Biochemist: The target is a lactoylglutathione lyase from Bacillota, possibly just one domain of it, and the binder is a nanobody. Both are numbered sequentially along the chains shown.

Target: MVKEFKLSEMVISIYKRVQGGIMFLKWITLRVNNLEQSVKFYSEVLKLPIAARFETSVNKIAMMGEKGSPKIELIEENQLNELNLGEGVSIGLKVENLEEEINSLRKAGIIPTEIISPNEHIKFCFLKDPNGYTIQLFEES

Starting design: EVQLVESGGGLVQAGESLRLSCAASGSLDGLLMMGWYRQPPGKQREGVAAILKDGNLDYAESVKGRFAISKANAKNTVYLQMNSLRPEDTAVYYCKVVLVDGTYWGQGTQVTVSS

Here is the predicted structure of the unmutated complex.
Amino acid sequence: MVKEFKLSEMVISIYKRVQGGIMFLKWITLRVNNLEQSVKFYSEVLKLPIAARFETSVNKIAMMGEKGSPKIELIEENQLNELNLGEGVSIGLKVENLEEEINSLRKAGIIPTEIISPNEHIKFCFLKDPNGYTIQLFEES
Amino acid sequence: EVQLVESGGGLVQAGESLRLSCAASGSLDGLLMMGWYRQPPGKQREGVAAILKDGNLDYAESVKGRFAISKANAKNTVYLQMNSLRPEDTAVYYCKVVLVDGTYWGQGTQVTVSS
């Protein structure tokens, strides 16, 4: 069955076939104590779409992120446990306007770090999610 | 896009068996779960059985030991074998597929179990 494609979409499809065998980042898993709290933060504060949600007898799960992009997987286990956050990881999210996002965060009661701008093309700040995981918001020009 | 088509429903007597099928078309890239839900008359939709991405099976307590979920990988088809059927199993049964990018439901198939 032949589907109608724009030329650029056809070239991309062919290119992916030729490059088979590489790994792709699909998601990063964050264990959380309260799925509804975390989904609210990631969807309403960070504005990541809820791509999927489901439950099992032992877990509640949500996939956060835009269609076709890697996801943040939030997993709440039915038994409440103290989270082991680990160290040395931050999740980088690109924003179109960092100052606007910081203003939105402050209205939601979240105070990110000061803006760091290592050069004229990049600026960023850090914040914690409700669980204590580190998020980096960055803008590049 | 994924399309799901259920089949195998019908009218049976209590104690009999039915086998439901759900054929999935389209790409299942990013598959997290395939499973069955049901909506009894006048009640909310409830989970019945699921196959998770790691191969683990999950069942509602009310159907454990009577129902079995399985998957035919070559055809992207999931089955629900329903044994020892009871009148309270009467419901519209729905297939559900969850991908990293979306959730999909079938149209439903009616199962009616008479006493």
């Amino acid at each position: 069955m032949v589907k109608e494609f724009k030329l650029s979409e056809m070239v991309i499809s062919i290119y992916k076939r030729v490059q088979g065998g590489i790994m792709f980042l699909k998601w990063i898993t964050l264990r959380v104590n309260n799925l509804e709290q975390s989904v609210k933060f990631y969807s309403e504060v960070l504005k990541l779409p809820i791509a999927a949600r489901f439950e099992t007898s032992v877990n509640k799960i949500a996939m956060m992120g835009e269609k076709g992009s890697p996801k943040i997987e939030l997993i709440e286990e039915n038994q409440l446990n103290e989270l082991n956050l680990g160290e040395g990881v931050s999740i980088g999210l690109k924003v179109e306007n960092l100052e606007e996002e910081i203003n939105s965060l402050r209205k939601a009661g979240i105070i990110p770090t000061e803006i760091i701008s290592p050069n004229e093309h990049i600026k960023f700040c850090f914040l914690k999610d409700p669980n204590g995981y580190t998020i980096q918001l960055f803008e590049e020009s | 896009e994924v399309q799901l088509v259920e089949s195998g429903g019908g009218l049976v007597q209590a104690g009999e068996s039915l086998r439901l099928s759900c054929a999935a078309s389209g790409s299942l890239d990013g598959l997290l779960m395939m499973g069955w839900y049901r909506q009894p008359p006048g009640k909310q939709r409830e989970g019945v059985a699921a196959i998770l991405k790691d191969g683990n099976l999950d069942y509602a307590e009310s159907v454990k030991g009577r129902f079995a979920i399985s998957k035919a990988n070559a055809k992207n088809t999931v089955y629900l074998q329903m044994n020892s059927l009871r009148p309270e199993d009467t419901a519209v049964y729905y297939c559900k597929v969850v991908l990293v990018d979306g959730t999909y439901w079938g149209q439903g198939t009616q199962v009616t179990v008479s006493s």

How does the nanobody sit?

Structural biologist: Every structure and outcome here is a model's prediction, with nothing measured. The binder lies mainly against the target's strands. Its Leu32 in CDR1 and Val100 in CDR3 cover target Trp27 and Met63, while Leu32, Met33 and Val98 gather around target Phe54. In CDR2, Leu52 rests on target Thr56, Asp58 hydrogen-bonds to target Ser57, and Lys53 lies against target Trp27 and forms a salt bridge with Glu73. Asp101 in CDR3 reaches target Lys67, Gly68 and Lys71.

Biochemist: What does G102L in CDR3 do?

Structural biologist: Predicted affinity is lower. Binder Gly102 only grazes target Ala51 and Ala52, and the leucine variant cannot be placed reliably, so contacts do not explain the loss.

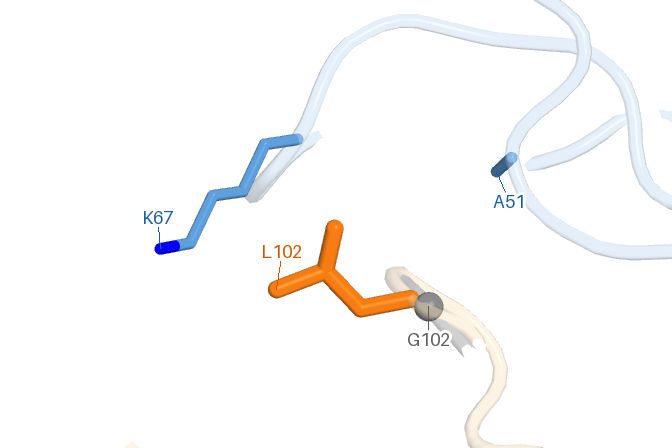
G102L beside target Ala51 and Lys67, with the old side chain gray, the new one orange and the target's residues blue. Only one of the repeated predictions is pictured each time, with dashes for its possible hydrogen bonds; the text goes by what most predictions agree on, which may be fewer bonds.

Biochemist: And K53M in CDR2 with D101Q in CDR3?

Structural biologist: A large predicted loss, with no trustworthy pose. Binder Lys53 pairs with target Glu73, while Asp101 pairs with target Lys71, leans on Lys67 and hydrogen-bonds to the Gly68 backbone. Neutral replacements cannot form those salt bridges, a plausible cause, though the two changes cannot be separated.

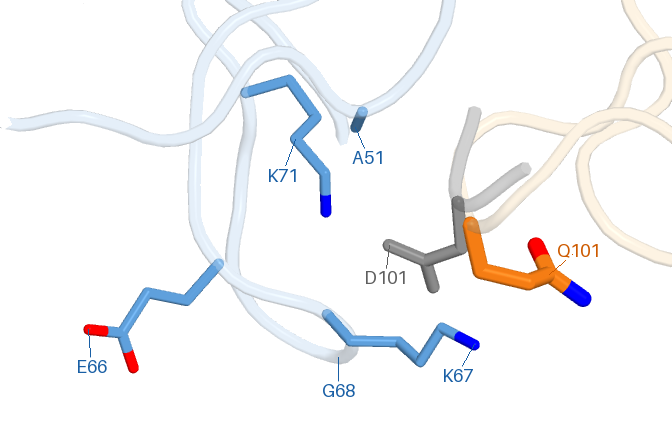
D101Q, with the variant laid onto the earlier design's pose, near target Ala51, Glu66, Lys67, Gly68 and Lys71.

Biochemist: How about L99K and T103A, both in CDR3?

Structural biologist: The pair gives a predicted loss. Binder Leu99 just brushes target Ala52, and Thr103 skims Ala51, Ala52 and Arg53. The variant's placement is uncertain, and such faint contacts do not reveal whether the added charge or the lost hydroxyl matters.

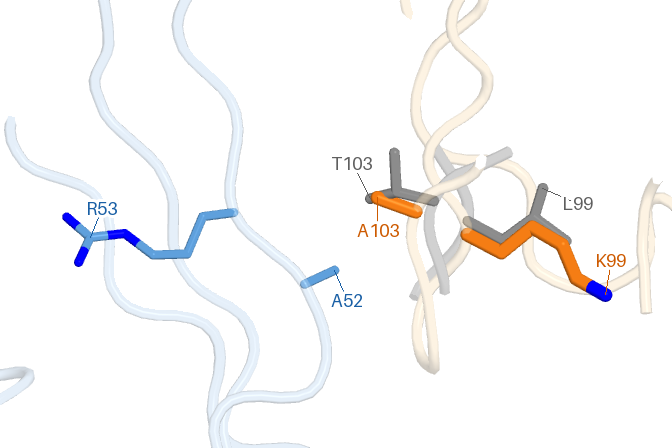
T103A and L99K, shown with target Ala52 and Arg53.

Biochemist: What happens with L32Y and V100A?

Structural biologist: Predicted affinity is much lower, and no dependable pose emerges. Both original side chains cover target Trp27 and Met63, and Leu32 also meets Phe54. Tyrosine may crowd this hydrophobic patch, or alanine may leave a gap.

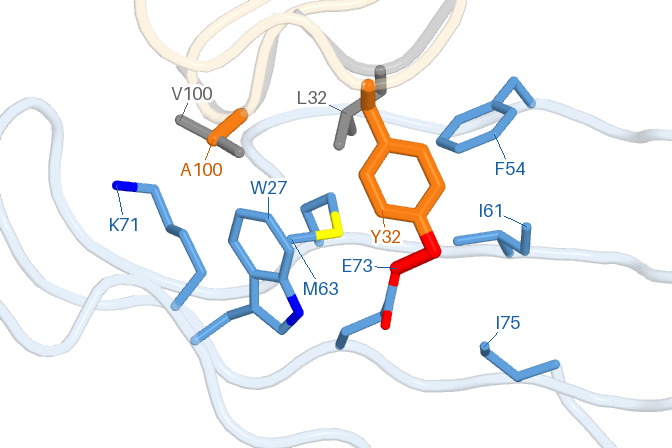
L32Y and V100A among target Trp27, Phe54, Ile61, Met63, Lys71, Glu73 and Ile75.

Biochemist: What about G102Y?

Structural biologist: Predicted affinity is essentially unchanged, so the starting design remains the current lead. Where glycine hardly meets the target, tyrosine lies against target Lys67, but binder Val100 loses contact with target Met63. Those effects may cancel. Since tyrosine is tolerated, size alone cannot explain the leucine result.

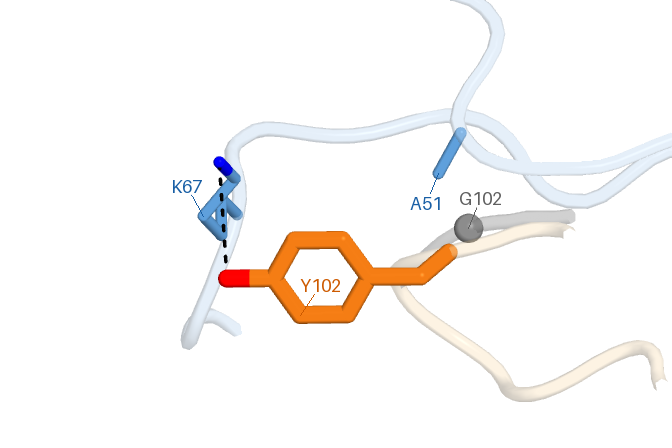
G102Y, shown with target Ala51 and Lys67.

Biochemist: And L32G with V100T?

Structural biologist: Together they bring a large predicted loss and no reliable pose. Glycine removes the side chain touching target Trp27, Phe54 and Met63, while threonine keeps valine's shape but brings a hydroxyl to a greasy surface. Either could weaken the packing.

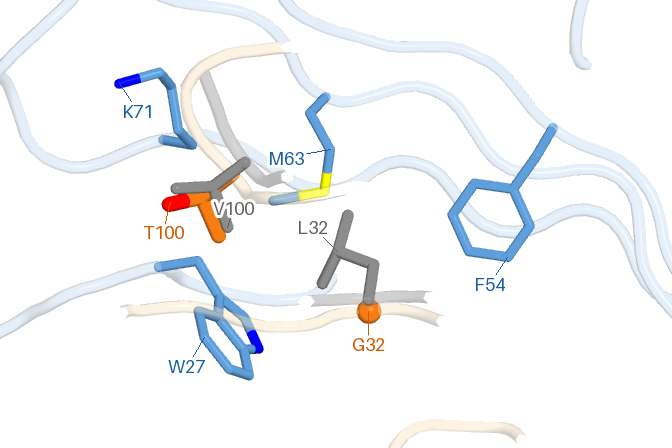
V100T and L32G near target Trp27, Phe54, Met63 and Lys71.

Biochemist: What does L32F do?

Structural biologist: Predicted affinity is far lower, and the model cannot settle on a placement. This time position 32 is isolated. Phenylalanine is hydrophobic too, so I infer that the space among target Trp27, Phe54 and Met63 suits leucine's size and shape specifically.

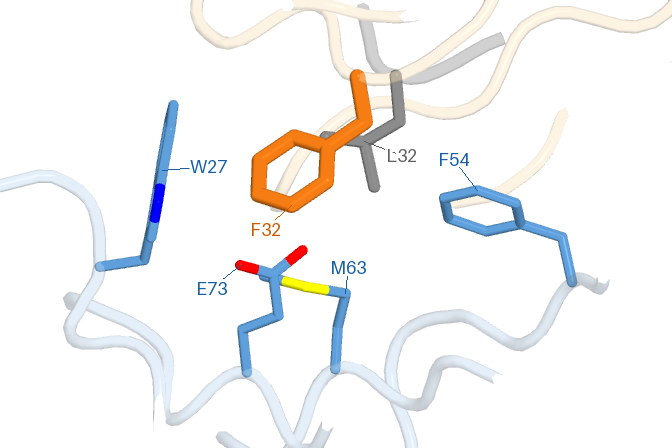
L32F among target Trp27, Phe54, Met63 and Glu73.

Biochemist: How does T103D fare?

Structural biologist: It is a predicted gain and becomes the current lead. Threonine only skims the target strand, whereas aspartate sits against Ala52 and hydrogen-bonds to the backbone of target Arg53. A short polar side chain seems able to fasten CDR3 to that strand.

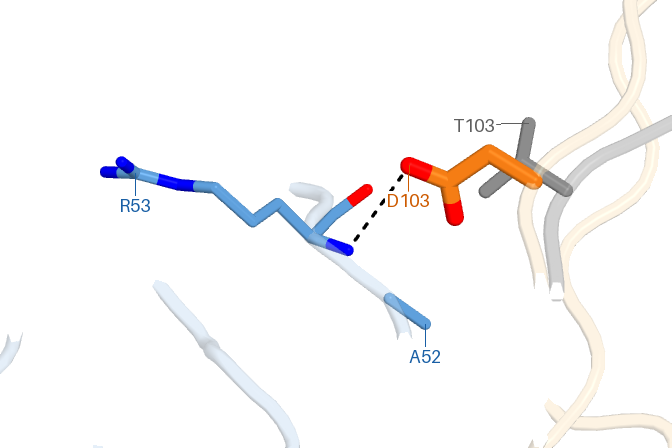
T103D beside target Ala52 and Arg53.

Biochemist: On that background, what about L52T in CDR2 and K96F in CDR3?

Structural biologist: The predicted loss is large, and the pose is unresolved. In the current lead, binder Leu52 rests on target Thr56, and Lys96 hydrogen-bonds to the backbone of target Arg53. Threonine offers less nonpolar surface and phenylalanine's ring cannot make that bond, so either might be responsible.

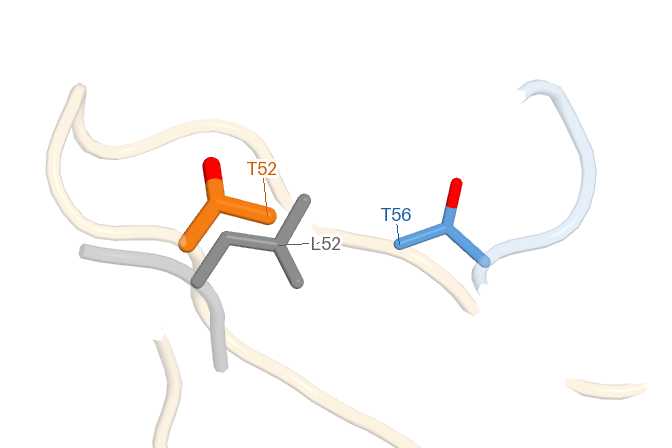
L52T next to target Thr56.

Biochemist: And L32T with V100N?

Structural biologist: Predicted affinity is lower. In the current lead, Leu32 contacts target Phe54 and Met63, but threonine keeps only Phe54. Val100 nestles against target Trp27, Met63 and Lys71, which asparagine merely brushes. The polar pair appears to loosen the hydrophobic center, though each change's share is unknown.

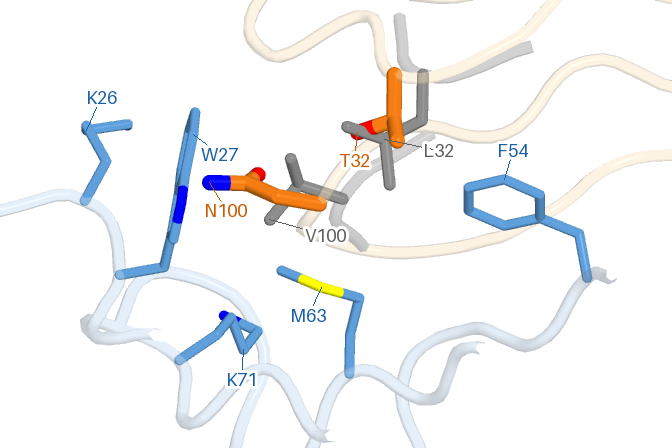
V100N and L32T with target Lys26, Trp27, Phe54, Met63 and Lys71.

Biochemist: What comes of V100I?

Structural biologist: There is no appreciable difference in predicted affinity, so the current lead stays. Isoleucine keeps valine's contacts with target Trp27, Met63 and Lys71 and also reaches Lys26. The site apparently accepts a slightly longer branched hydrophobe without rewarding it.

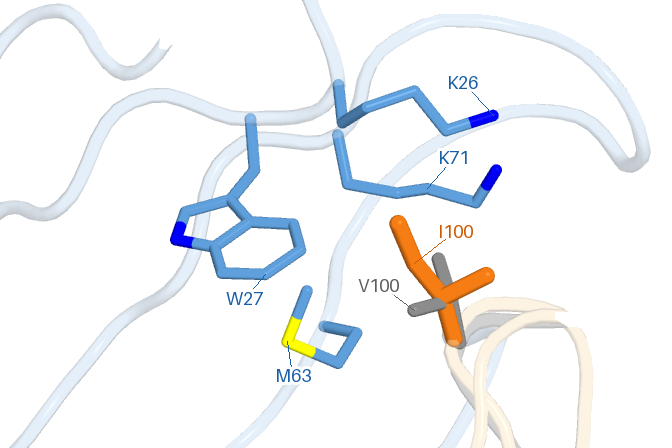
V100I against target Lys26, Trp27, Met63 and Lys71.

Biochemist: And D103Y?

Structural biologist: That gives a predicted loss. Tyrosine still contacts target Ala52 but lacks aspartate's hydrogen bond to the backbone of target Arg53, suggesting that the bond matters more than bulk here.

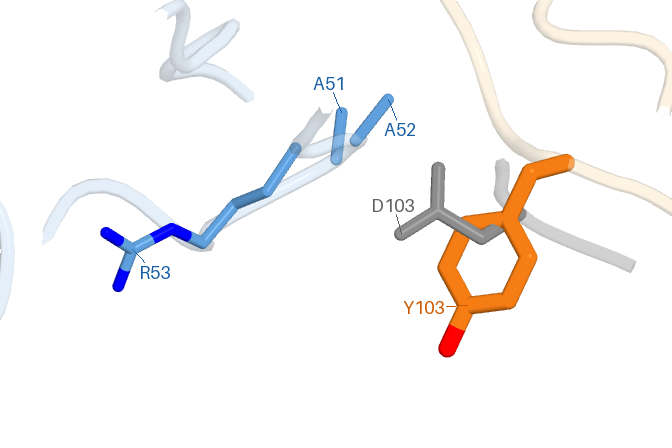
D103Y beside target Ala51, Ala52 and Arg53.

Biochemist: What about L32I with V98L?

Structural biologist: Predicted affinity is much lower, with no convincing pose. Binder Leu32 and Val98 both press on target Phe54. The replacements stay aliphatic but alter branching and, at 98, length, which hints at a tight steric fit without showing which change disturbs it.

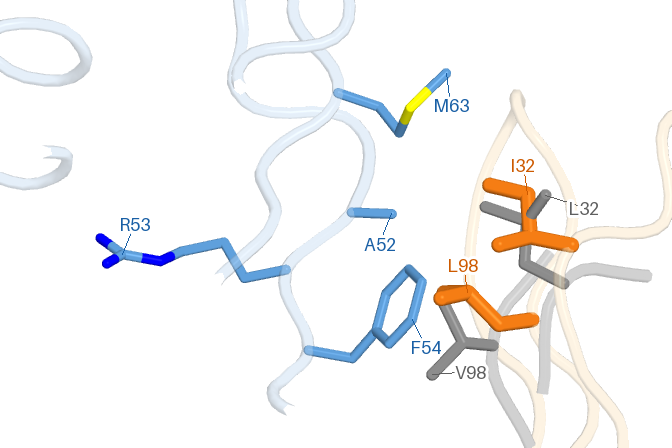
L32I and V98L near target Ala52, Arg53, Phe54 and Met63.

Biochemist: How does D101Y turn out?

Structural biologist: A large predicted loss, and the binder's position becomes uncertain. Aspartate contacts target Lys67, hydrogen-bonds to the Gly68 backbone and pairs with Lys71. Tyrosine is bulky and neutral. Consistent with the variant containing D101Q, this lysine-flanked spot seems to need a small acid.

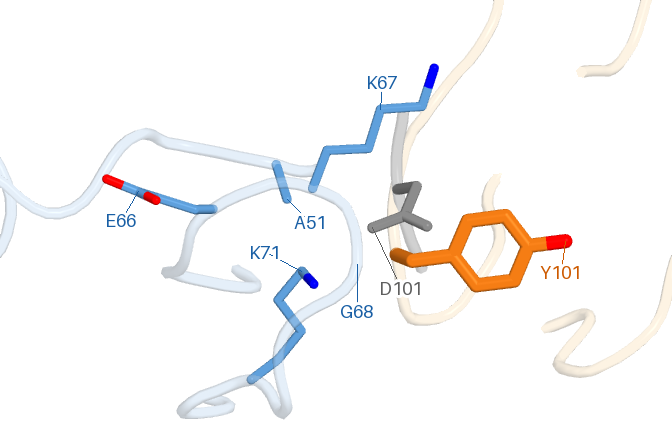
D101Y with target Ala51, Glu66, Lys67, Gly68 and Lys71.

Biochemist: And K53R with L99T?

Structural biologist: Predicted affinity is higher, and both changes join Asp103 in the current lead. In the preceding lead, binder Lys53 lies on target Trp27 but no longer pairs with Glu73. Arginine forms that salt bridge, perhaps helped by its longer reach, in place of the Trp27 contact. Thr99, like leucine, scarcely meets target Ala52. The bridge is a plausible explanation, but neither change appears alone.

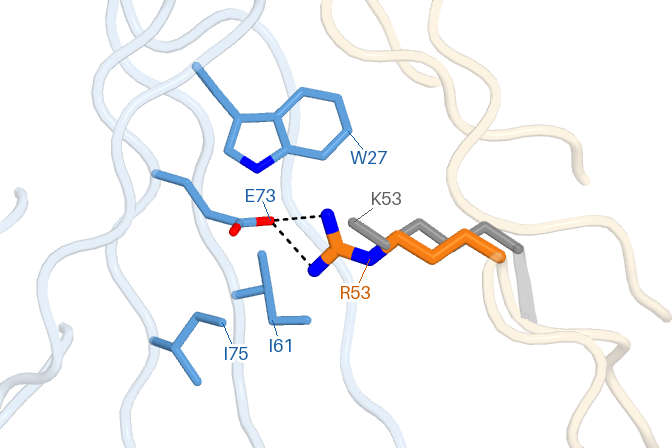
K53R near target Trp27, Ile61, Glu73 and Ile75.

Biochemist: What does D103N do?

Structural biologist: It brings a predicted gain and is carried forward. Asparagine, like aspartate, sits against target Ala52 and hydrogen-bonds to the backbone of target Arg53, so the contacts do not explain the difference. A neutral amide may cost less to remove from water, and the charge seems dispensable.

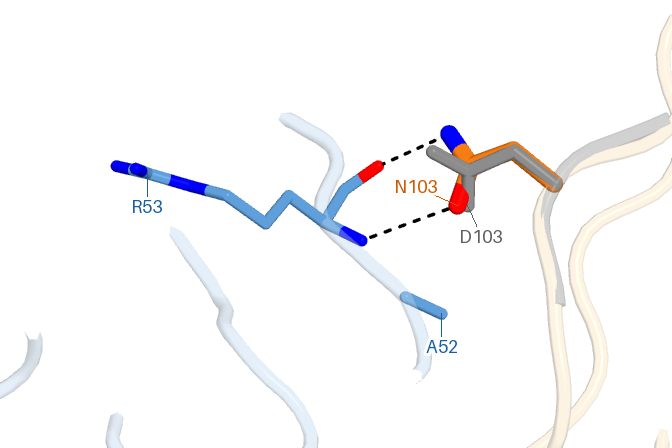
D103N beside target Ala52 and Arg53.

Biochemist: Which design is best overall?

Structural biologist: The one carrying K53R, L99T and T103N. Its predicted affinity is far higher than the starting design's, and the modelled interface is moderately confident.

Final design: EVQLVESGGGLVQAGESLRLSCAASGSLDGLLMMGWYRQPPGKQREGVAAILRDGNLDYAESVKGRFAISKANAKNTVYLQMNSLRPEDTAVYYCKVVTVDGNYWGQGTQVTVSS

It also shows salt bridges from binder Glu1 to target Lys67 and from binder Asp29 to target Lys26, plus a backbone-to-backbone hydrogen bond between binder Gly102 and target Ala51, although none of those residues changes.

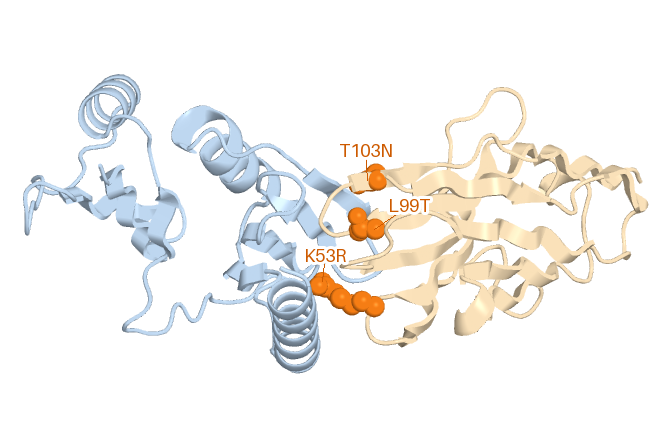
The final complex, with the target pale blue, the binder pale orange and side chains that differ from the start as orange spheres.

Biochemist: So what does this target want from a binder?

Structural biologist: The predictions favor closely fitted hydrophobic side chains over target Trp27, Phe54 and Met63: leucine at binder position 32, valine at 98, and valine or isoleucine at 100, alongside Met33. Around that center, they favor aspartate at 101 facing target Lys71, a positive residue at 53 facing Glu73, with arginine in the best design, and a short hydrogen-bonding residue at 103, preferably asparagine, for the backbone of target Arg53. Leu52 and Asp58 hold the target's Thr56 and Ser57 loop, though neither is varied alone.

They argue against aromatics at 32, 101 or 103, leucine at 102, and stripping the charges from 53 and 101 together. Every variant replacing Leu32 is a predicted loss, as is each pairing that makes 100 smaller or polar, although most of that evidence comes from combined changes.